Q: The target is Autophagy-related protein 101: MAIQRNAPLIHWNFFLALEDDLDRLSRFIDLSGNNDTYSIEIARLLLSASSEVDIVLKQLCKQIDSSSSASSIGGYFDVVSIRIPDFFTFQVTIPRHELTLTPWIDWIARETPPLWWSDHNKVKHTRHQNFSRANLKNCLNALAGLYISVLYLHRPEAEAGRLLGLPKLFNVSDAHFGGTQMGRFGNSFKYKF

The starting design is a 91-residue minibinder: QRPSDPFARLPPESALELAALALRNALERYRRARRRGEGTPEEARRRYLRAVRELQKAAAVVFPAEEVVRLAHESSPGALSEEEARRLLNS

The predicted pose of the binder on its target:
């Protein structure tokens, strides 16, 4: 009989699954120096991560402002820019590939989403004309964006070291790293933010 | 609308590097809009100027507006006219 203290965090598990797929992809395409590379698998990762970001941001907006009815990227901006200003400059790294990513930095107005968000919409709606926008640069930013969004959605769990399962590729920058927690049911990072 | 101040907790060098990254992405947006099939050139330029203005507002706590405008000029000569730069500095 197992003792469980937490329900499964579906968005965290979703991120870990996509991140695992990115790690597998990196066996065939170096994640550095291939920003313009596009493929069906890269498109799948970009679209899946971006779709999950929308779901997570909607929940995050409701969590930090219970009166929120935000359901679009512009609506999310209105809530996040006031309640979580550090969101936009949050950096993550992929140390094995010497990458640093700041996926939300160019989210500067309600009508000006990040470039990777705009590109994912073009891929989603008119892929036959925009397949080259499903590139590795956008995919990396979308996954980084998802990572950050899930960290904020589950901030108490993240800060307590209760997001079980270590990412294979992604870390946060030193400013946001709070250590590693070893436990009976696995290891996790502790975050500061 | 005025964003909150995302640069306030950053060292000046980091804030400048991140502002440069955001401006480079905004410029790429403008370049794509100038190509056929991505809207009108006038609309695209208006969106680029707004992106510069909003980023300048977001970064103003860390360094002066002149630095943001200078960075925009250096990142892409000709993307920001002299008159447009002057208007941003006077806003």
């Amino acid at each position: 009989m197992a003792i469980q203290r937490n329900a499964p965090l579906i968005h965290w598990n979703f991120f870990l699954a996509l991140e695992d797929d990115l790690d597998r992809l990196s066996r065939f395409i170096d994640l550095s120096g291939n920003n313009d590379t596009y493929s069906i698998e890269i498109a799948r990762l970009l679209l899946s991560a971006s779709s999950e970001v929308d779901i997570v941001l909607k929940q995050l907006c409701k969590q930090i402002d219970s009166s929120s009815s935000a359901s679009s990227i512009g609506g999310y901006f209105d809530v996040v820019s006031i309640r979580i200003p550090d969101f936009f400059t949050f950096q993550v790294t992929i140390p094995r590939h010497e990458l640093t990513l700041t996926p939300w930095i160019d989210w500067i107005a309600r009508e000006t989403p990040p470039l990777w968000w705009s590109d994912h919409n073009k891929v989603k709606h008119t892929r036959h004309q925009n397949f080259s926008r499903a590139n590795l640069k956008n995919c990396l930013n979308a996954l980084a964006g998802l990572y950050i969004s899930v960290l904020y959605l589950h901030r108490p769990e993240a800060e307590a070291g209760r997001l079980l399962g270590l990412p294979k590729l992604f870390n946060v920058s030193d400013a946001h790293f709070g250590g590693t927690q070893m436990g009976r049911f696995g290891n996790s990072f502790k975050y500061k933010f | 609308q005025r964003p909150s101040d995302p640069f306030a907790r950053l060292p000046p060098e980091s804030a400048l590097e991140l502002a440069a990254l955001a401006l480079r992405n905004a410029l790429e947006r403008y370049r794509r809009a100038r190509r056929r099939g991505e809207g009108t050139p006038e609309e695209a330029r208006r969106r680029y100027l707004r992106a510069v203005r909003e980023l300048q507002k977001a970064a103003a706590v860390v360094f002066p507006a002149e630095e943001v405008v200078r960075l925009a000029h250096e990142s892409s000569p000709g993307a920001l006219s002299e008159e447009e730069a002057r208007r941003l500095l006077n806003s």

How does it sit on the target?

A: The binder's opening loop lies against target Pro85, Asp86, Phe88 and Thr89. Its first helix runs past target Ile105, Asp106 and Leu115, its second touches target Ile108, and salt bridges dot the interface. Every structure and effect described here is computed, and none comes from a binding measurement.

Q: What does the binder swap Asp5Gln do?

A: Predicted binding is much stronger, and this becomes the working design. Neither side chain at this loop position holds a lasting contact. Elsewhere, binder Glu54 gains target Ala109 and Arg110, while binder Phe7 leaves target Ile105. Removing a negative charge may help, but the contacts offer no direct explanation.

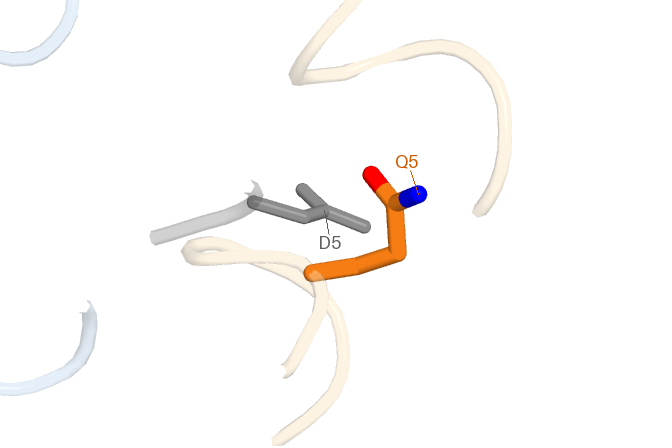
Asp5Gln, with the old side chain gray and the new one orange; target residues, blue in close-ups, are too distant to appear here. The close-ups each come from a single predicted structure, whose polar contacts are dashed; only those that persist from model to model count as bonds in the text.

Q: And Arg47Gly, in the second helix?

A: The predicted effect is strongly negative. Arginine only grazes target Glu111, and glycine makes only faint contacts too, but the binder shifts, and its Pro6 and Phe7 lose target Ile108. Glycine's flexibility may unsettle the helix.

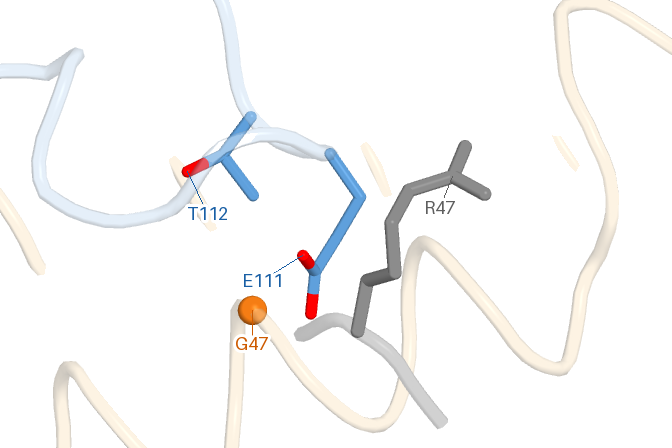
Arg47Gly near target Glu111 and Thr112, with the old binder overlaid on the new pose.

Q: How does Ser4Pro fare in the opening loop?

A: This design is predicted to bind more weakly. Serine just brushes target Pro85, whereas proline rests against Ser81, Ile82 and Pro85. The added packing does not explain the decline, and serine stays.

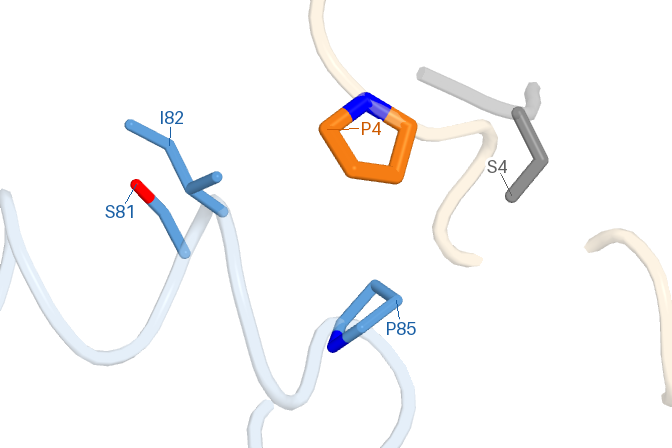
Ser4Pro beside target Ser81, Ile82 and Pro85, with the old binder overlaid on the new pose.

Q: What about Glu28Leu, in the first helix?

A: It is computed to be highly unfavorable. Glutamate lies against target Leu115, which might seem a natural partner for leucine, yet the variant cannot be placed reliably on the target. Its contacts are therefore unknown, though the position may need a polar tip.

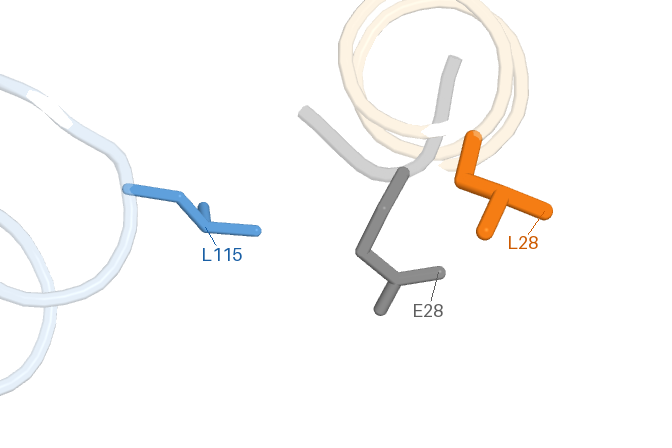
Glu28Leu beside target Leu115, with the variant overlaid on the earlier design's pose.

Q: What happens with Leu55Ile, in the second helix?

A: Predicted binding is stronger, so the swap joins Asp5Gln in the working design. Leucine skims target Ile108 and Ala109, while isoleucine settles against Ile108. Branching closer to the backbone probably suits that hydrophobic neighbor. A backbone hydrogen bond also forms from binder Pro6 to target Thr89, although binder Leu18 loses target Ile105.

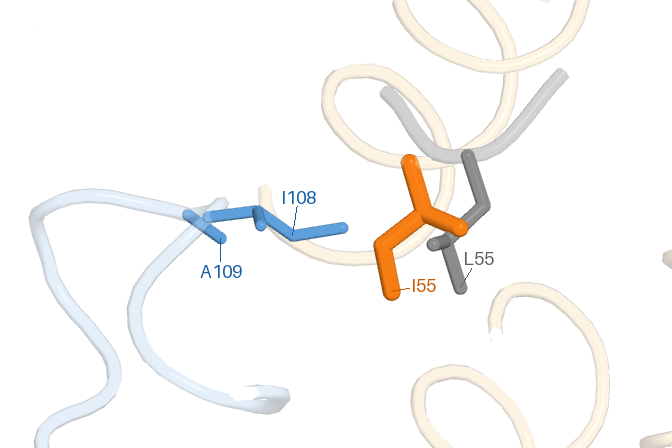
Leu55Ile with target Ile108 and Ala109.

Q: What does Ser4Pro do on this background?

A: The predicted effect is about neutral, and the working design keeps serine. Here serine touches target Ser81, while proline finds no stable partner, and binder Pro6 loses its hydrogen bond to target Thr89. The same swap can thus behave differently in closely related designs.

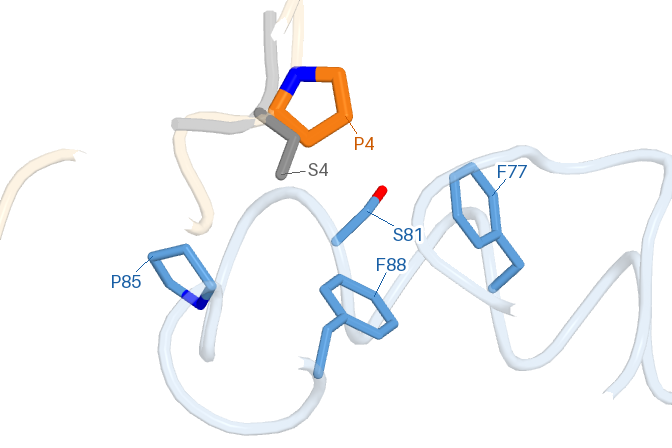
Ser4Pro with target Phe77, Ser81, Pro85 and Phe88.

Q: And Leu21Gln, in the first helix?

A: Predicted binding is essentially unchanged, so leucine remains. Both side chains lean on target Ile105, suggesting that glutamine's carbon stem can stand in for leucine.

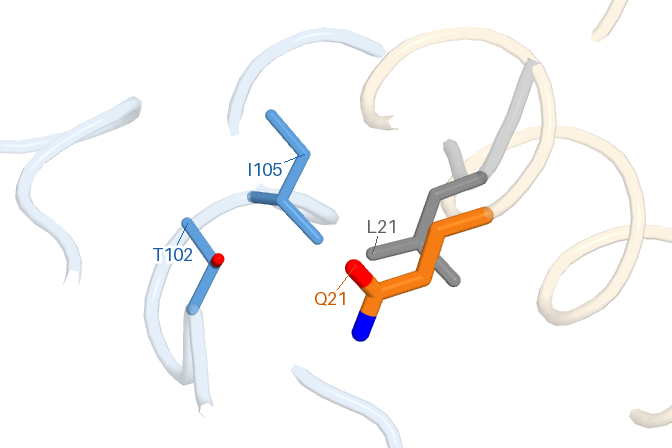
Leu21Gln near target Thr102 and Ile105.

Q: What comes of Leu10Ala, in the opening loop?

A: The design is predicted to bind far more weakly. Leucine reaches target Thr89 and His176, and alanine keeps neither contact. Its methyl group is presumably too short to span the gap.

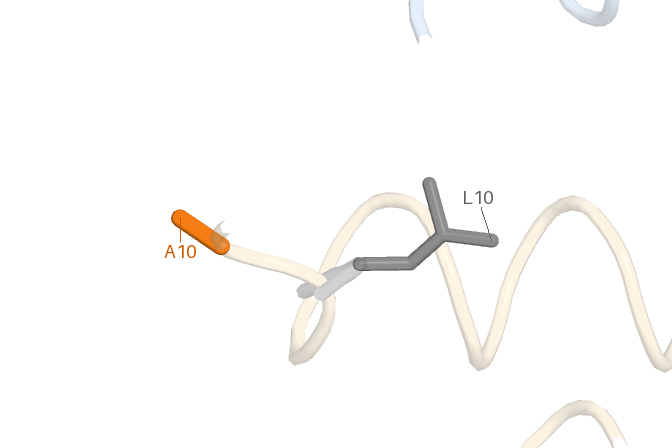
Leu10Ala, with the old binder overlaid on the new pose and no target residue near enough to draw.

Q: How about Leu18Pro, in the first helix?

A: That is computed to be very unfavorable. Leucine nestles against target Thr89 and Thr102, whereas the proline design has no dependable placement. Proline lacks the backbone hydrogen that helices use for bonding, so it probably distorts the helix as well as removing leucine's packing.

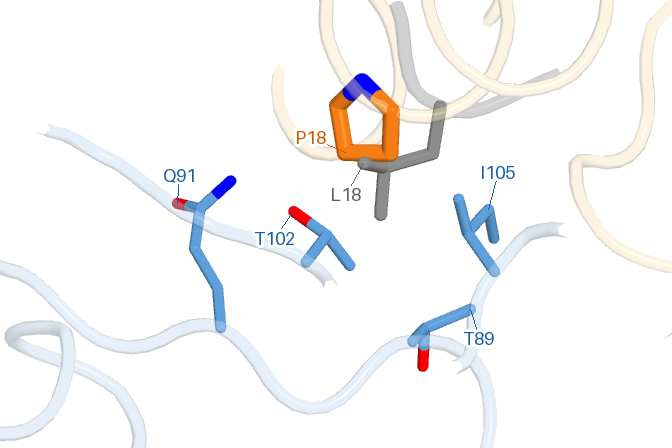
Leu18Pro with target Thr89, Gln91, Thr102 and Ile105.

Q: And Thr40Ser, between the helices?

A: It makes no appreciable predicted difference and is not carried forward. Neither residue engages the target consistently, and both are small and carry a hydroxyl.

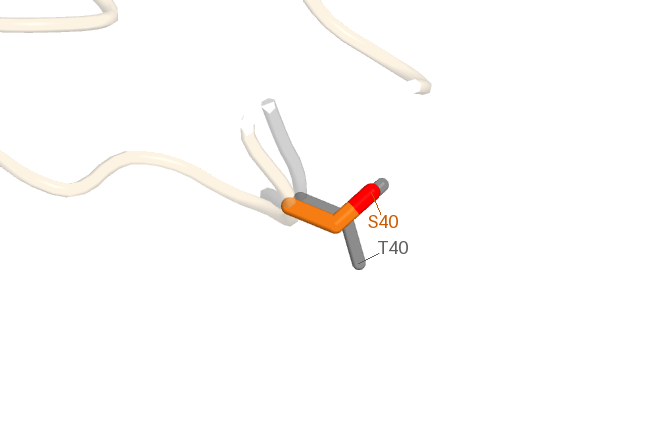
Thr40Ser, with no target residue close enough to show.

Q: What does Pro6Phe do in the opening loop?

A: This design is predicted to bind more tightly and becomes the working design. Proline touches target Phe88 and Ile108, with a backbone hydrogen bond to Thr89. Phenylalanine gives up that bond but keeps the packing and extends it to target Phe77, Ser81 and Pro85. The ring appears to fill a largely hydrophobic patch, perhaps outweighing the salt bridges lost from binder Arg29 to target Asp106 and from binder Arg50 to target Glu111.

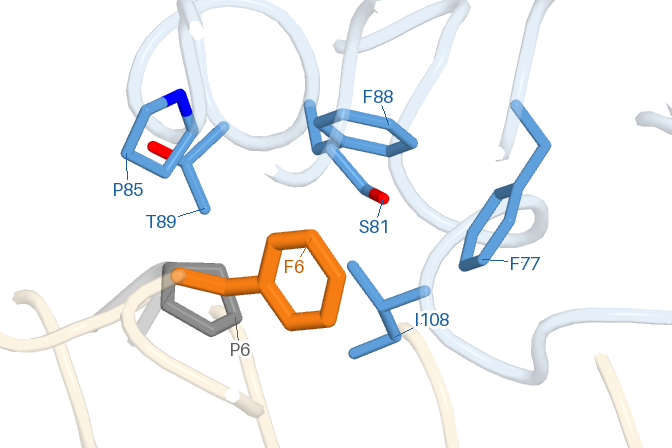
Pro6Phe among target Phe77, Ser81, Pro85, Phe88, Thr89 and Ile108.

Q: How does Ala22Tyr fare in the first helix?

A: Predicted binding is much weaker. Alanine lightly touches target Ile105 and Ile108, and tyrosine presses on both, plus Asp106. Meanwhile, binder Phe6 loses target Phe77 and Ser81, so bulk here may pry the loop from its patch.

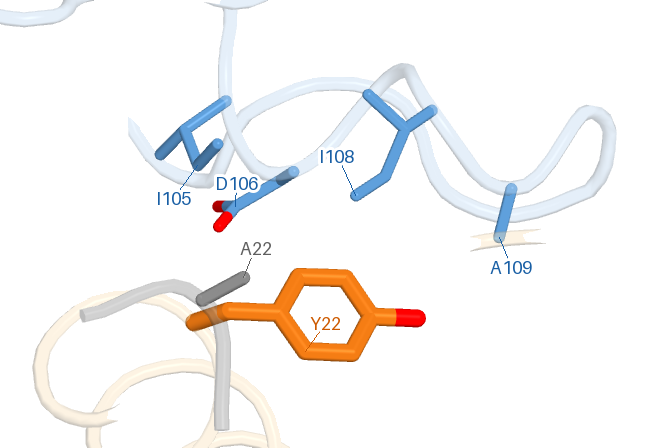
Ala22Tyr with target Ile105, Asp106, Ile108 and Ala109.

Q: What about Pro11Gly, in the opening loop?

A: The predicted effect is large and negative. Neither residue has a persistent target contact, and the mixed changes elsewhere give no clear cause. Proline may hold the loop in a useful shape that glycine cannot maintain.

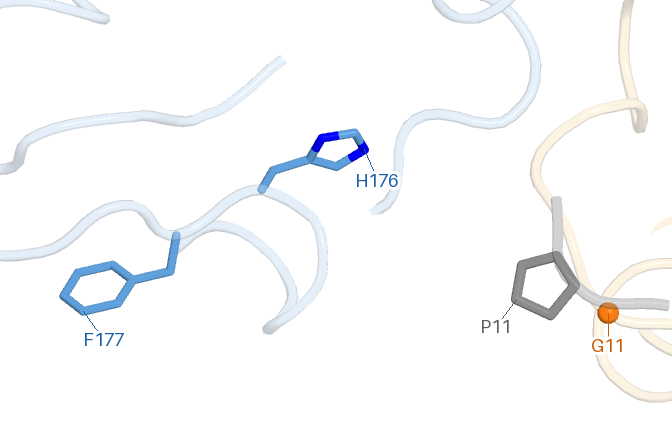
Pro11Gly near target His176 and Phe177.

Q: And Phe6His?

A: With histidine, the design is predicted to bind much more weakly. It retains target Pro85, Phe88 and Ile108 and adds a hydrogen bond to the Pro85 backbone, but no longer reaches Phe77 or Ser81. Binder Ile55 also loses target Ile108. A smaller, more polar ring seems a poor match for this patch.

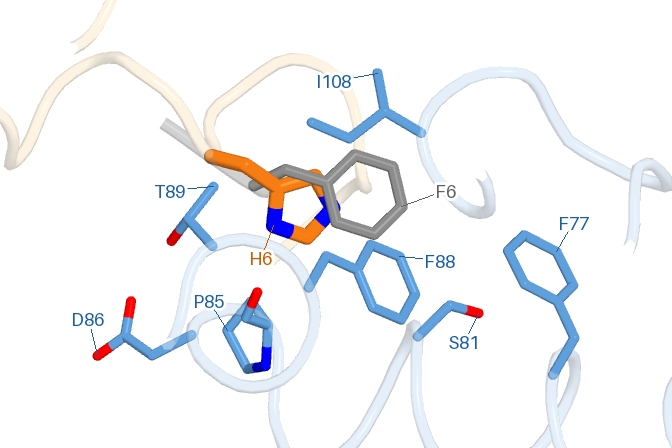
Phe6His among target Phe77, Ser81, Pro85, Phe88 and Ile108.

Q: What happens with Glu38Lys, between the helices?

A: The swap is computed to be strongly unfavorable. Glutamate forms a salt bridge with target Arg133, while lysine has no regular partner. That bridge also disappears with Leu21Gln at no evident cost, so repulsion between positive charges may matter beyond its simple loss.

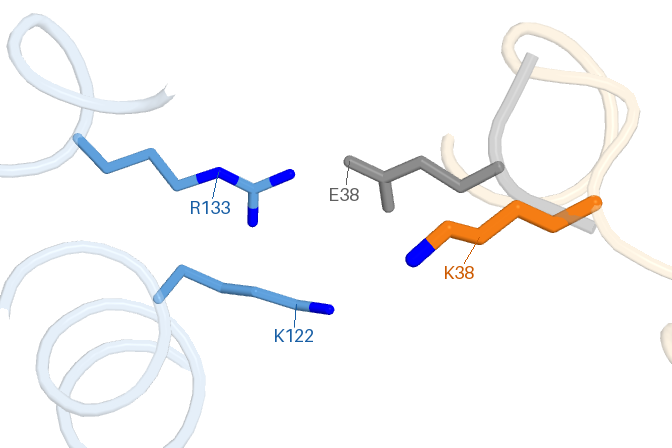
Glu38Lys near target Lys122 and Arg133.

Q: Which design comes out best overall?

A: Asp5Gln + Pro6Phe + Leu55Ile, which has a confidently modelled interface and much stronger predicted binding than the start. Its sequence is: QRPSQFFARLPPESALELAALALRNALERYRRARRRGEGTPEEARRRYLRAVREIQKAAAVVFPAEEVVRLAHESSPGALSEEEARRLLNS

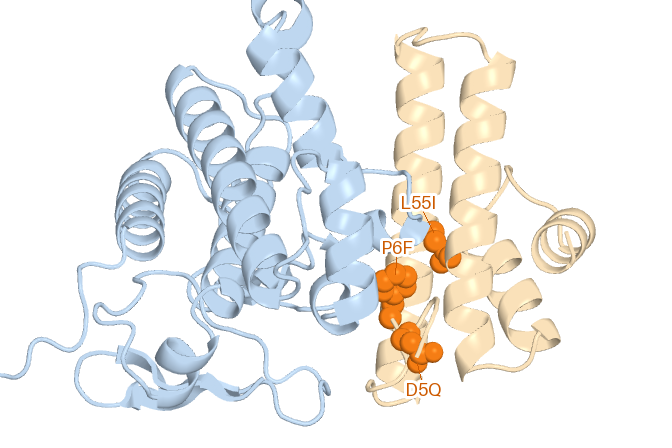
The whole final complex, with the target pale blue, the binder pale orange and the side chains that differ from the start as orange spheres.

Q: What does this target want from a binder?

A: The predictions favor a large hydrophobic ring at binder position 6, against target Phe77, Ser81, Pro85, Phe88 and Ile108, with isoleucine at binder position 55 also meeting Ile108. They favor leucines at binder positions 10 and 18 around target Thr89, and glutamine over aspartate at binder position 5.

Polar contacts complete the modelled interface: binder Glu28 pairs with target Lys137, and binder Glu38 with target Arg133. Binder Arg9, Asn25, Arg29 and Arg32 meet target Asp86, Asp106, Ser118 and Asp119 respectively, though no swap tests them.

On the binder, the predictions tolerate glutamine at 21 and serine at 40, and show no benefit from proline at 4. They argue against histidine at 6, alanine at 10, a bulky ring at 22, leucine at 28 and a positive charge at 38. They also favor preserving backbone shape, avoiding proline at 18 and glycine at 11 or 47, even though those last positions hardly touch the target.